# Fitting a minibinder to an oxidoreductase subunit

How can two helices grip a surface that mixes greasy side chains with acids, an amide and a polar loop? The binder must cover the nonpolar parts while supplying partners for polar groups that give up water. The target is NAD(P)H-dependent oxidoreductase subunit E from unclassified Chloroflexota, possibly a single domain of it. All structures and binding effects here are computed, not measured.

Target sequence: MELAKANAIMERYTTWNANEALIPMLQEIQHEYGYIPDVLTALISETFDVPLTQIYGVATFYSDFRALPQAEHRVLLCEGLACYVCGSQELHRTVKEKLGIEYGQTTPDNKFILERANYCFGACQLMPMVEIDHTFYGNVTPERLLELIDQTAKSEGHSSHE

Starting 70-residue binder: HPGLSAAERRRRAKKRNKLLKKLFKRARRFAEEADRKMASGDGVSDEEYEAILREFVRQNKRIRRVARSQ

Predicted structure:
């Protein structure tokens, strides 16, 4: 979790009525993090004086929020603005067709969760990027992504160092 | 603060806005430094992590209080 990202999001709502700020703030958090981390709900609750039950009630009613990833493997697609220009939308479509899930969802067999991240800072030579289980891959084509998913499905997804 | 002239209210708002700018900058730097600490070396202890979160909340509650004051 990056506290600087959380601070930037919350700063935009400093003067807002707490109840009116919840939905747009949670939407921004979901967009940046791919899910709603428990620590961020606690920070919002404490900072804005909003009960946690209200935050989770809002988060569960209008979107696919998750407290923690529950899958064996995590596929993270870079969907920042520059990555979008470099073709991340085709990778998104490819994963949806292969795994049958949207961002923030887990496959029924609990093997994969699909998430998004913003890693673009204006350099496109490694774009589009994909992260699978803390391993980053650059210049990923749809065909290569399918290979990586198949290879990952065959592994246990744990470190092999011993 | 009943009884304040329009000129006095404007002066107070200017002073408040200067303070807010300082507080936002301080909070931004704190969050960036905390992220660097958590990512470096052996990270931070559980006690340090909780202290970071408490300070984050404290700073942002002060910012909200100042920003919403008249």
């Amino acid at each position: 979790m990056e506290l600087a990202k959380a601070n930037a999001i919350m700063e935009r709502y400093t003067t807002w009525n707490a109840n009116e700020a919840l939905i747009p703030m949670l939407q921004e958090i979901q967009h940046e993090y791919g899910y709603i981390p428990d620590v961020l709900t606690a920070l919002i609750s404490e900072t804005f004086d909003v009960p946690l039950t209200q935050i989770y009630g809002v988060a569960t009613f209008y979107s696919d929020f998750r407290a923690l990833p529950q899958a064996e493997h995590r596929v993270l697609l870079c969907e920042g603005l520059a990555c979008y220009v470099c073709g991340s939308q085709e990778l998104h479509r490819t994963v949806k067709e292969k795994l049958g899930i949207e961002y923030g969802q887990t496959t029924p067999d609990n093997k994969f969760i699909l998430e998004r991240a913003n890693y673009c800072f204006g350099a496109c030579q490694l774009m589009p990027m994909v992260e699978i289980d803390h391993t980053f891959y650059g210049n990923v084509t749809p065909e290569r992504l399918l290979e990586l998913i198949d290879q990952t499905a065959k592994s246990e997804g744990h470190s092999s160092h011993e | 603060h009943p009884g304040l002239s329009a000129a006095e209210r404007r002066r107070r708002a200017k002073k408040r806005n200067k303070l807010l700018k300082k507080l936002f900058k301080r909070a931004r730097r704190f969050a960036e430094e905390a992220d660097r600490k958590m990512a470096s070396g052996d990270g931070v202890s559980d006690e340090e992590y909780e202290a970071i979160l408490r300070e984050f909340v404290r700073q942002n509650k002060r910012i909200r209080r100042v920003a919403r004051s008249q």

On the binder's first helix, F24 and R28 meet target E11, while A31 and D35 sit by target L3 and A4. On the second, L53 and F56 cover a largely nonpolar patch, K61 pairs with target D49, and R64 reaches the loop around target T14. Each step is compared with the baseline, the best design so far. Residues belong to the binder unless marked as the target's.

## Step 1: Y49R + L53N

Does Y49R + L53N help or hurt predicted binding? It hurts badly, and no reliable complex emerges. Both positions lie on the second helix, where L53 rests against target V39 and L43, and Y49 grazes target M1 and V39. Polar replacements probably suit this greasy surface poorly, though their effects cannot be separated.

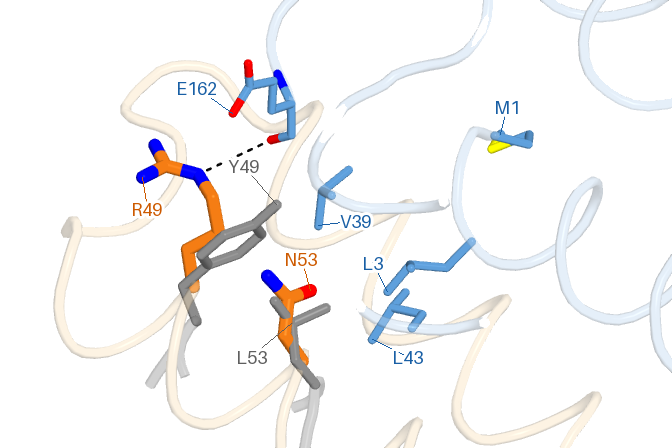
Y49R + L53N near target M1, L3, V39 and L43, with old side chains gray, new ones orange and target residues blue. Dashes in these pictures mark polar contacts in a single prediction; some don't hold up in repeat predictions, and the text doesn't count them.

## Step 2: Y49P + R64F

Is Y49P + R64F a predicted gain, a loss, or neutral? A large loss, with the binder's placement left uncertain. Phenylalanine cannot reproduce R64's hydrogen bonds to the backbone of target T14 and W16, and proline may distort the second helix. Either could be responsible.

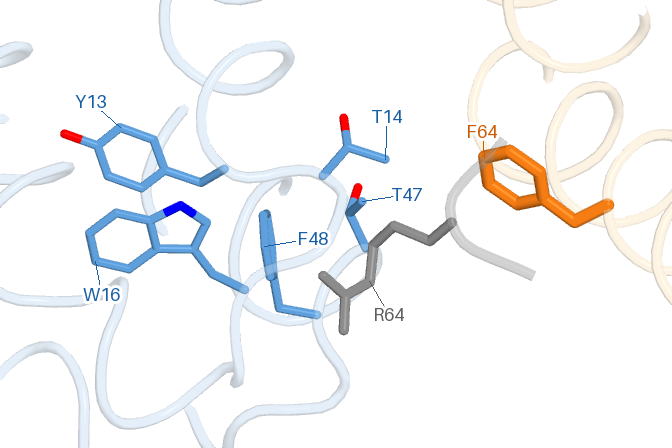
R64F, overlaid on the baseline pose, near target T14, W16, T47 and F48.

## Step 3: F24Y + R64L

Does F24Y + R64L give better predicted affinity than the baseline? No, poorer. Y24 hydrogen-bonds to target T14, and L64 still lies against target T14, T47 and F48, but arginine's backbone hydrogen bonds vanish. Their loss may outweigh the new contacts, including a hydrogen bond from N60 to target N7.

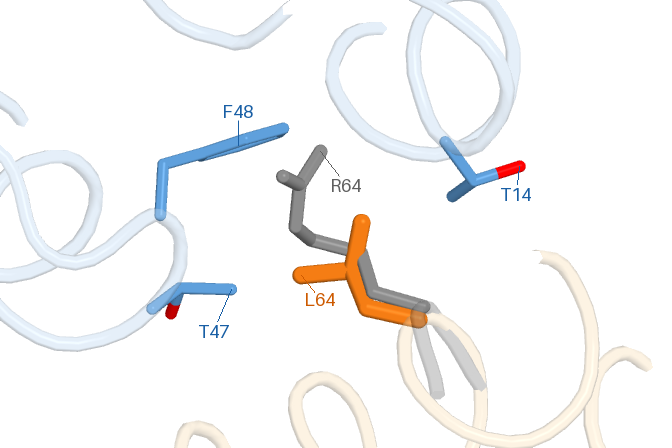
R64L beside target T14, T47 and F48, with the old binder overlaid on the new pose.

## Step 4: K61E + I63A

Briefly, what does K61E + I63A do to modelled binding? It impairs it severely, leaving no dependable pose. K61 forms a salt bridge with target D49, so glutamate would turn attraction into repulsion. That seems likelier to matter than trimming I63, which only brushes target T14.

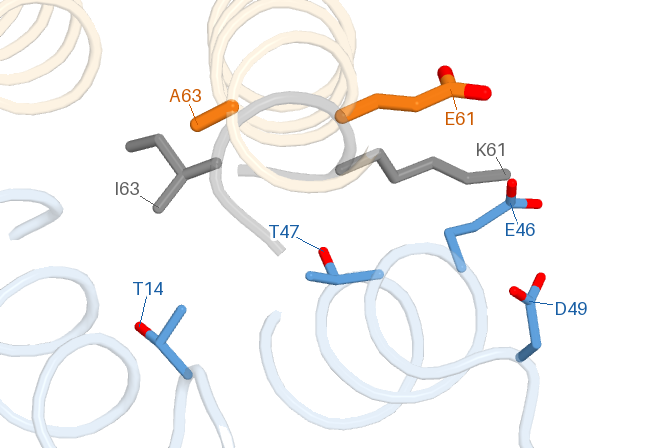
K61E + I63A, overlaid on the baseline pose, near target T14, E46, T47 and D49.

## Step 5: A27S + R29A

How does A27S + R29A affect the computed thermodynamic favourability of binding? It goes up, and both substitutions enter the baseline. On the first helix, A27 hardly reaches target N7, whereas S27 hydrogen-bonds to it, as N60 now does too. Position 29 has no lasting target contact either way. Satisfying the target's amide is a plausible explanation, but serine is not tested alone.

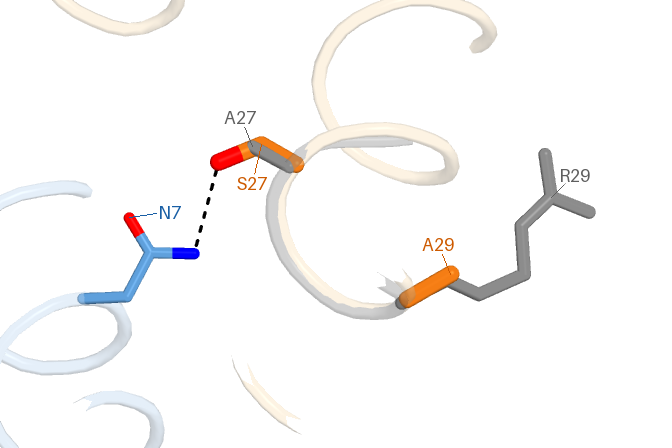
A27S + R29A and target N7, with the old binder overlaid on the new pose.

## Step 6: E32V + A67E

Is E32V + A67E expected to help or hurt? It hurts. Position 32 skims target A4 before and after. E67, near the binder's end, gains a hydrogen bond to target T14 and contact with target T15, while F24 loses touch with target T14. The exchange may be a poor one, since burying a carboxylate is costly.

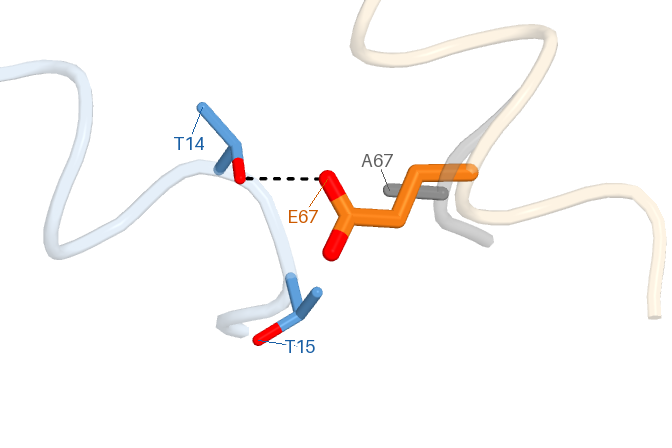
A67E beside target T14 and T15.

## Step 7: D46E + N60M

Does D46E + N60M count as a gain, a loss, or neutral in the prediction? A loss. On the second helix, M60 trades asparagine's hydrogen bond to target N7 for contact with target M10 and E11. Position 46 stays clear of the target. The contacts do not reveal which substitution is costly.

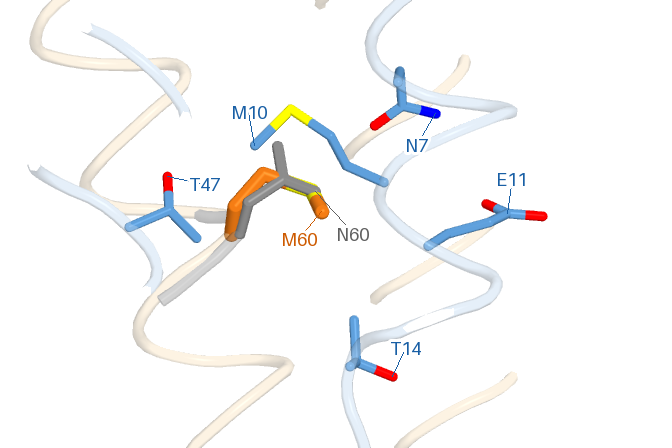
N60M near target N7, M10 and E11, with the old binder overlaid on the new pose.

## Step 8: R28D

Is predicted affinity better with R28D than with the baseline? No, it is poorer. R28 forms a salt bridge with target E11, and aspartate puts a negative charge beside that acid instead. A new hydrogen bond to target N7 apparently cannot compensate.

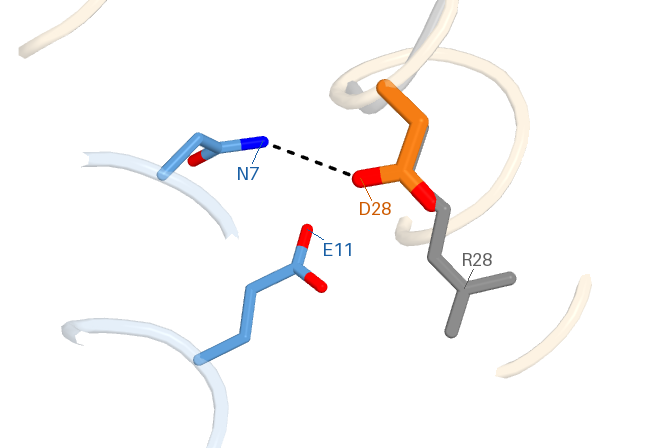
R28D beside target N7 and E11.

## Step 9: F24K

In brief, how does F24K change predicted binding? It improves it, and K24 joins the baseline. Lysine keeps the contact with target E11 but gives up target T14, while I63 and R68 settle against target T14 and T15, respectively. Positive charge near the acid may help, although no salt bridge appears.

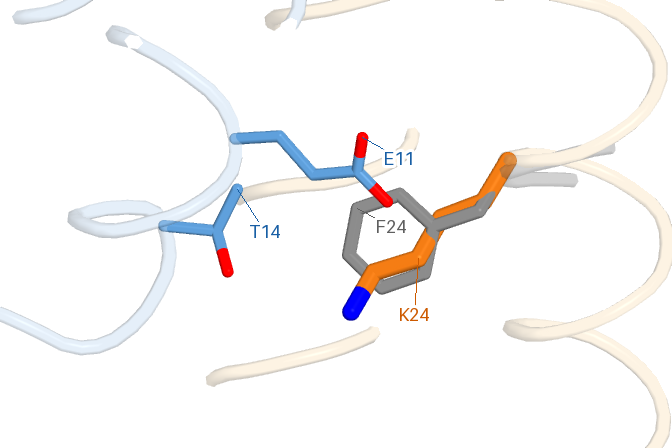
F24K beside target E11 and T14.

## Step 10: K22P + G41N

What happens to the computed favourability of binding with K22P + G41N? It goes down. Neither position holds a steady target contact, old or new. Proline could disturb the first helix, or losing glycine could strain the connecting loop. Elsewhere, M38 and A67 gain contacts, while R68 leaves target T15.

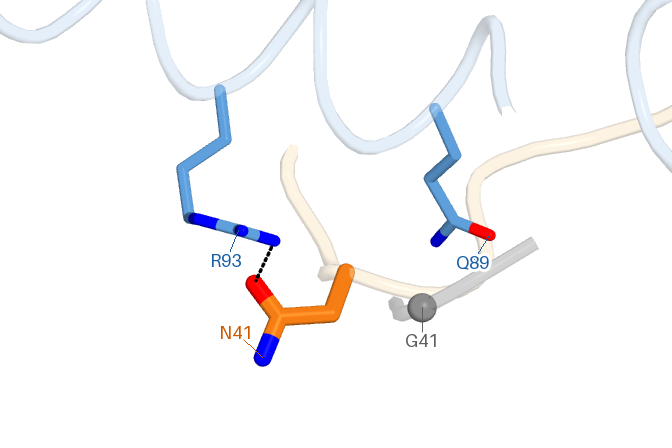
G41N with target Q89 and R93, the old binder overlaid on the new pose.

## Step 11: F56L

Does F56L help or hurt in the prediction? It hurts. The phenyl ring spans target L3, N7, M10 and L43, whereas leucine only grazes target N7. Other binder residues pick up contacts with target L3 and V39, but the smaller side chain probably leaves the patch underfilled.

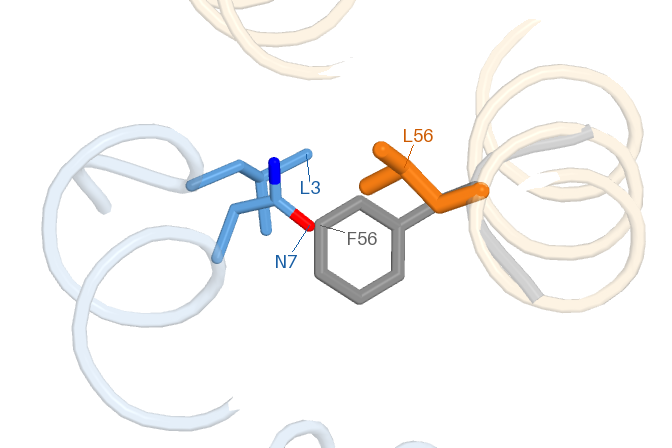
F56L near target L3 and N7, with the old binder overlaid on the new pose.

## Step 12: R28I

For modelled binding, is R28I a gain, a loss, or neutral? A loss. Isoleucine forfeits the salt bridge and scarcely reaches target N7 and E11. Since neutral and acidic replacements both fall short, arginine's charge pairing itself appears valuable.

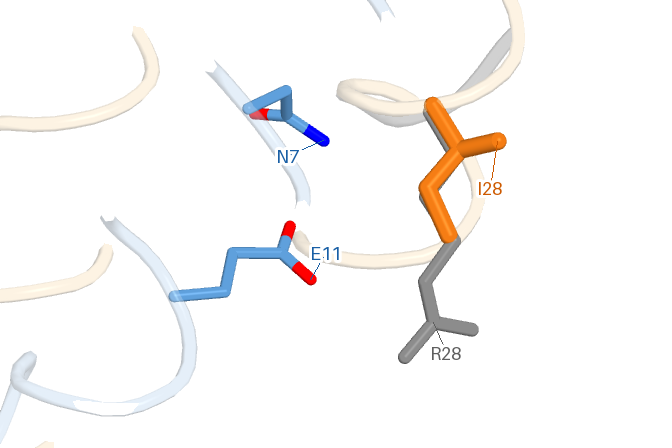
R28I beside target N7 and E11.

## Step 13: K24L

Does K24L surpass the baseline in expected affinity? No, it falls below it. Leucine still lies against target E11 but offers no charge, and I63 loses contact with target T14. As with phenylalanine, nonpolar contact alone seems less suitable here than lysine.

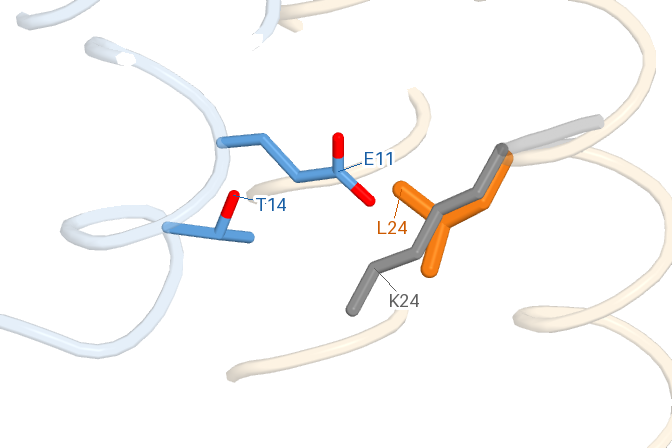
K24L beside target E11 and T14.

## Step 14: K24L + F56Y

In short, what is the predicted effect of K24L + F56Y on binding? It impairs it greatly. L24 behaves as before. Y56 keeps the ring's contacts and hydrogen-bonds to target N7, while N60 loses its own bond to that residue. The drop exceeds that of K24L alone, suggesting that the hydroxyl adds a cost, perhaps by displacing N60.

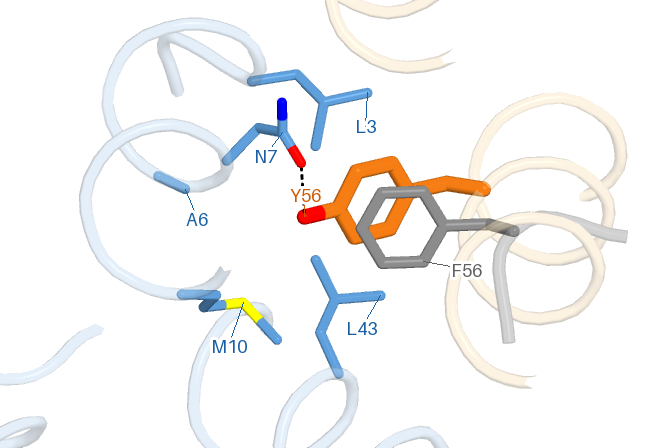
F56Y among target L3, A6, N7, M10 and L43.

## Step 15: A31L + D35N

How does the computed favourability of binding respond to A31L + D35N? It falls steeply, and no trustworthy arrangement is found. A31 fits against target L3 and A4, where leucine may be too bulky. D35 accepts hydrogen bonds from their backbone, at the start of a helix, where a carboxylate generally serves better than a neutral amide.

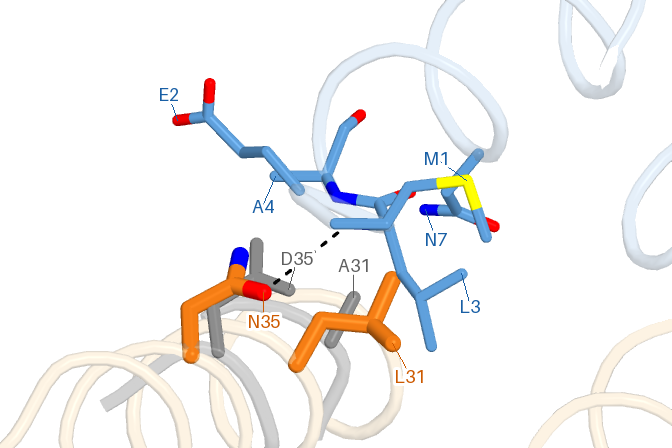
A31L + D35N near target E2, L3, A4 and N7.

## Step 16: V57F + I63T

Should V57F + I63T help or hurt, by the prediction? It hurts considerably, and the docking becomes uncertain. V57 sits against target E46 and I63 against target T14. A ring may crowd the first site, while threonine offers less nonpolar surface at the second and favours helices less.

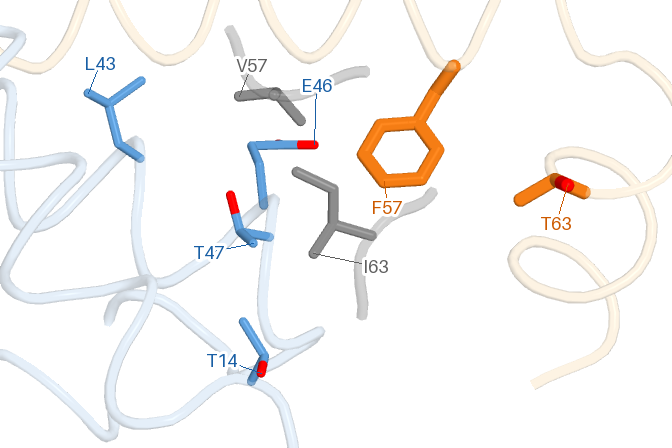
V57F + I63T, overlaid on the baseline pose, near target T14, L43, E46 and T47.

## Step 17: K24R

Is K24R predicted to be a gain, a loss, or neutral? About neutral, so K24 stays. Arginine keeps the contact with target E11, adding a salt bridge to it and a hydrogen bond to target T14. The tie suggests that positive charge matters more here than these particular bonds.

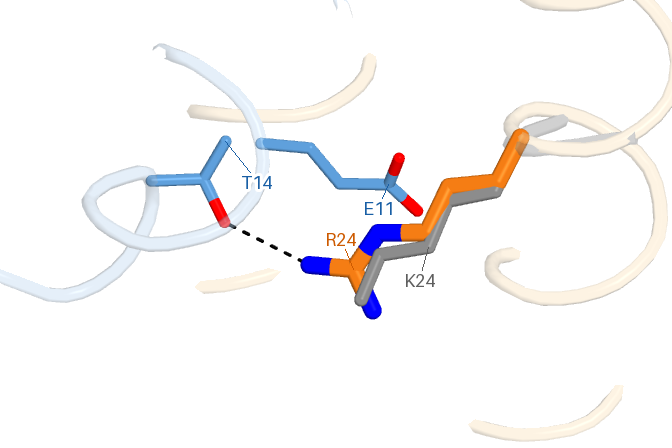
K24R beside target E11 and T14.

## Step 18: M38V + A67P

Does M38V + A67P offer better modelled affinity than the baseline? No, far poorer, and the binding mode is unresolved. M38 only brushes target M1 and L3, and A67 target T14 and T15. Such light contacts explain little, but both replacements are less helix-friendly, and proline may disrupt the stretch carrying R64 and R68.

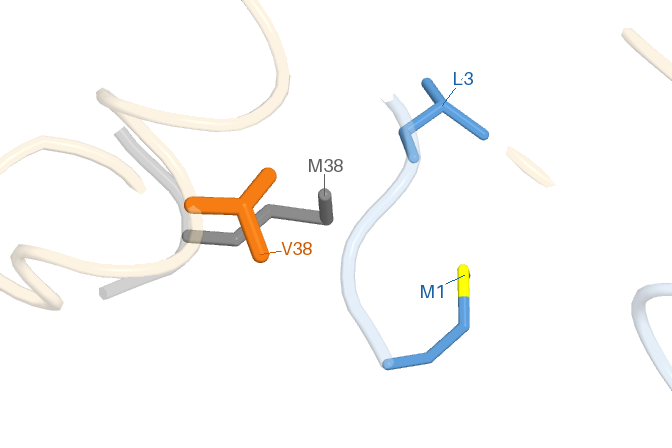
M38V, overlaid on the baseline pose, near target M1 and L3.

## Step 19: N60M + K61R

Briefly, what does N60M + K61R mean for predicted binding? It improves it, and both substitutions are kept. M60 again swaps the hydrogen bond to target N7 for contact with target M10 and E11. R61 retains the salt bridge to target D49 and the contact with target T47, and adds a hydrogen bond to the backbone of target E46. F56 also reaches target A6. Step 7 included N60M with a different partner and baseline, so neither substitution can take sole credit.

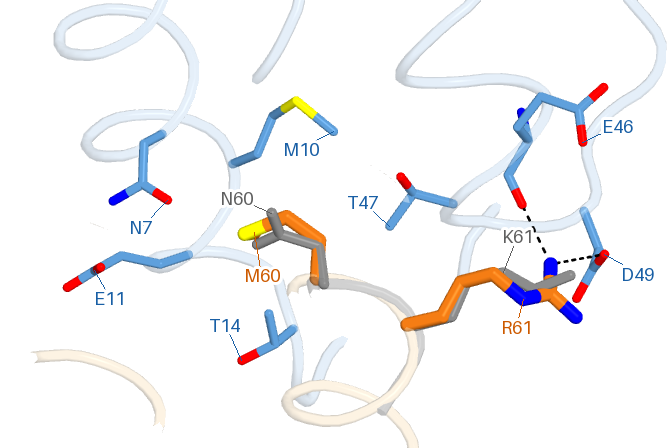
N60M + K61R near target N7, M10, E11, E46, T47 and D49.

## What this target wants from a binder

The best design carries F24K + A27S + R29A + N60M + K61R. Its predicted binding is far better than the start's, with a confidently modelled interface.

Final sequence: HPGLSAAERRRRAKKRNKLLKKLKKRSRAFAEEADRKMASGDGVSDEEYEAILREFVRQMRRIRRVARSQ

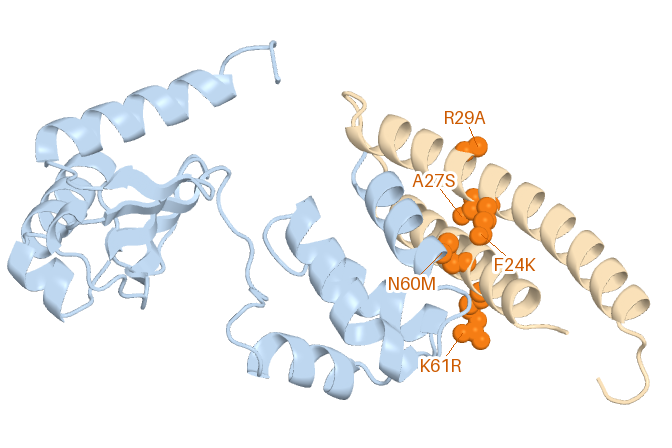
The final complex, target pale blue and binder pale orange, with side chains that differ from the start as orange spheres.

The predictions favor a nonpolar centre, with phenylalanine at 56 over target L3, A6, N7, M10 and L43, flanked by L53, V57 and M60. Around it they favor positive charge: lysine or arginine at 24 and arginine at 28 for target E11, and arginine at 61 for target D49. R64 and R68 supply hydrogen bonds to the target's T14–W16 backbone. Small S27 serves target N7, and A31 and D35 fit the start of the target's first helix. Support is firmest at 24, 28 and 56, where single substitutions are tested.

The predictions argue against acids facing target E11 or D49, nonpolar side chains at 24, 28 or 64, and shrinking or hydroxylating F56. Paired substitutions also caution against polar residues at 53, bulk at 31 or 57, and proline in either helix.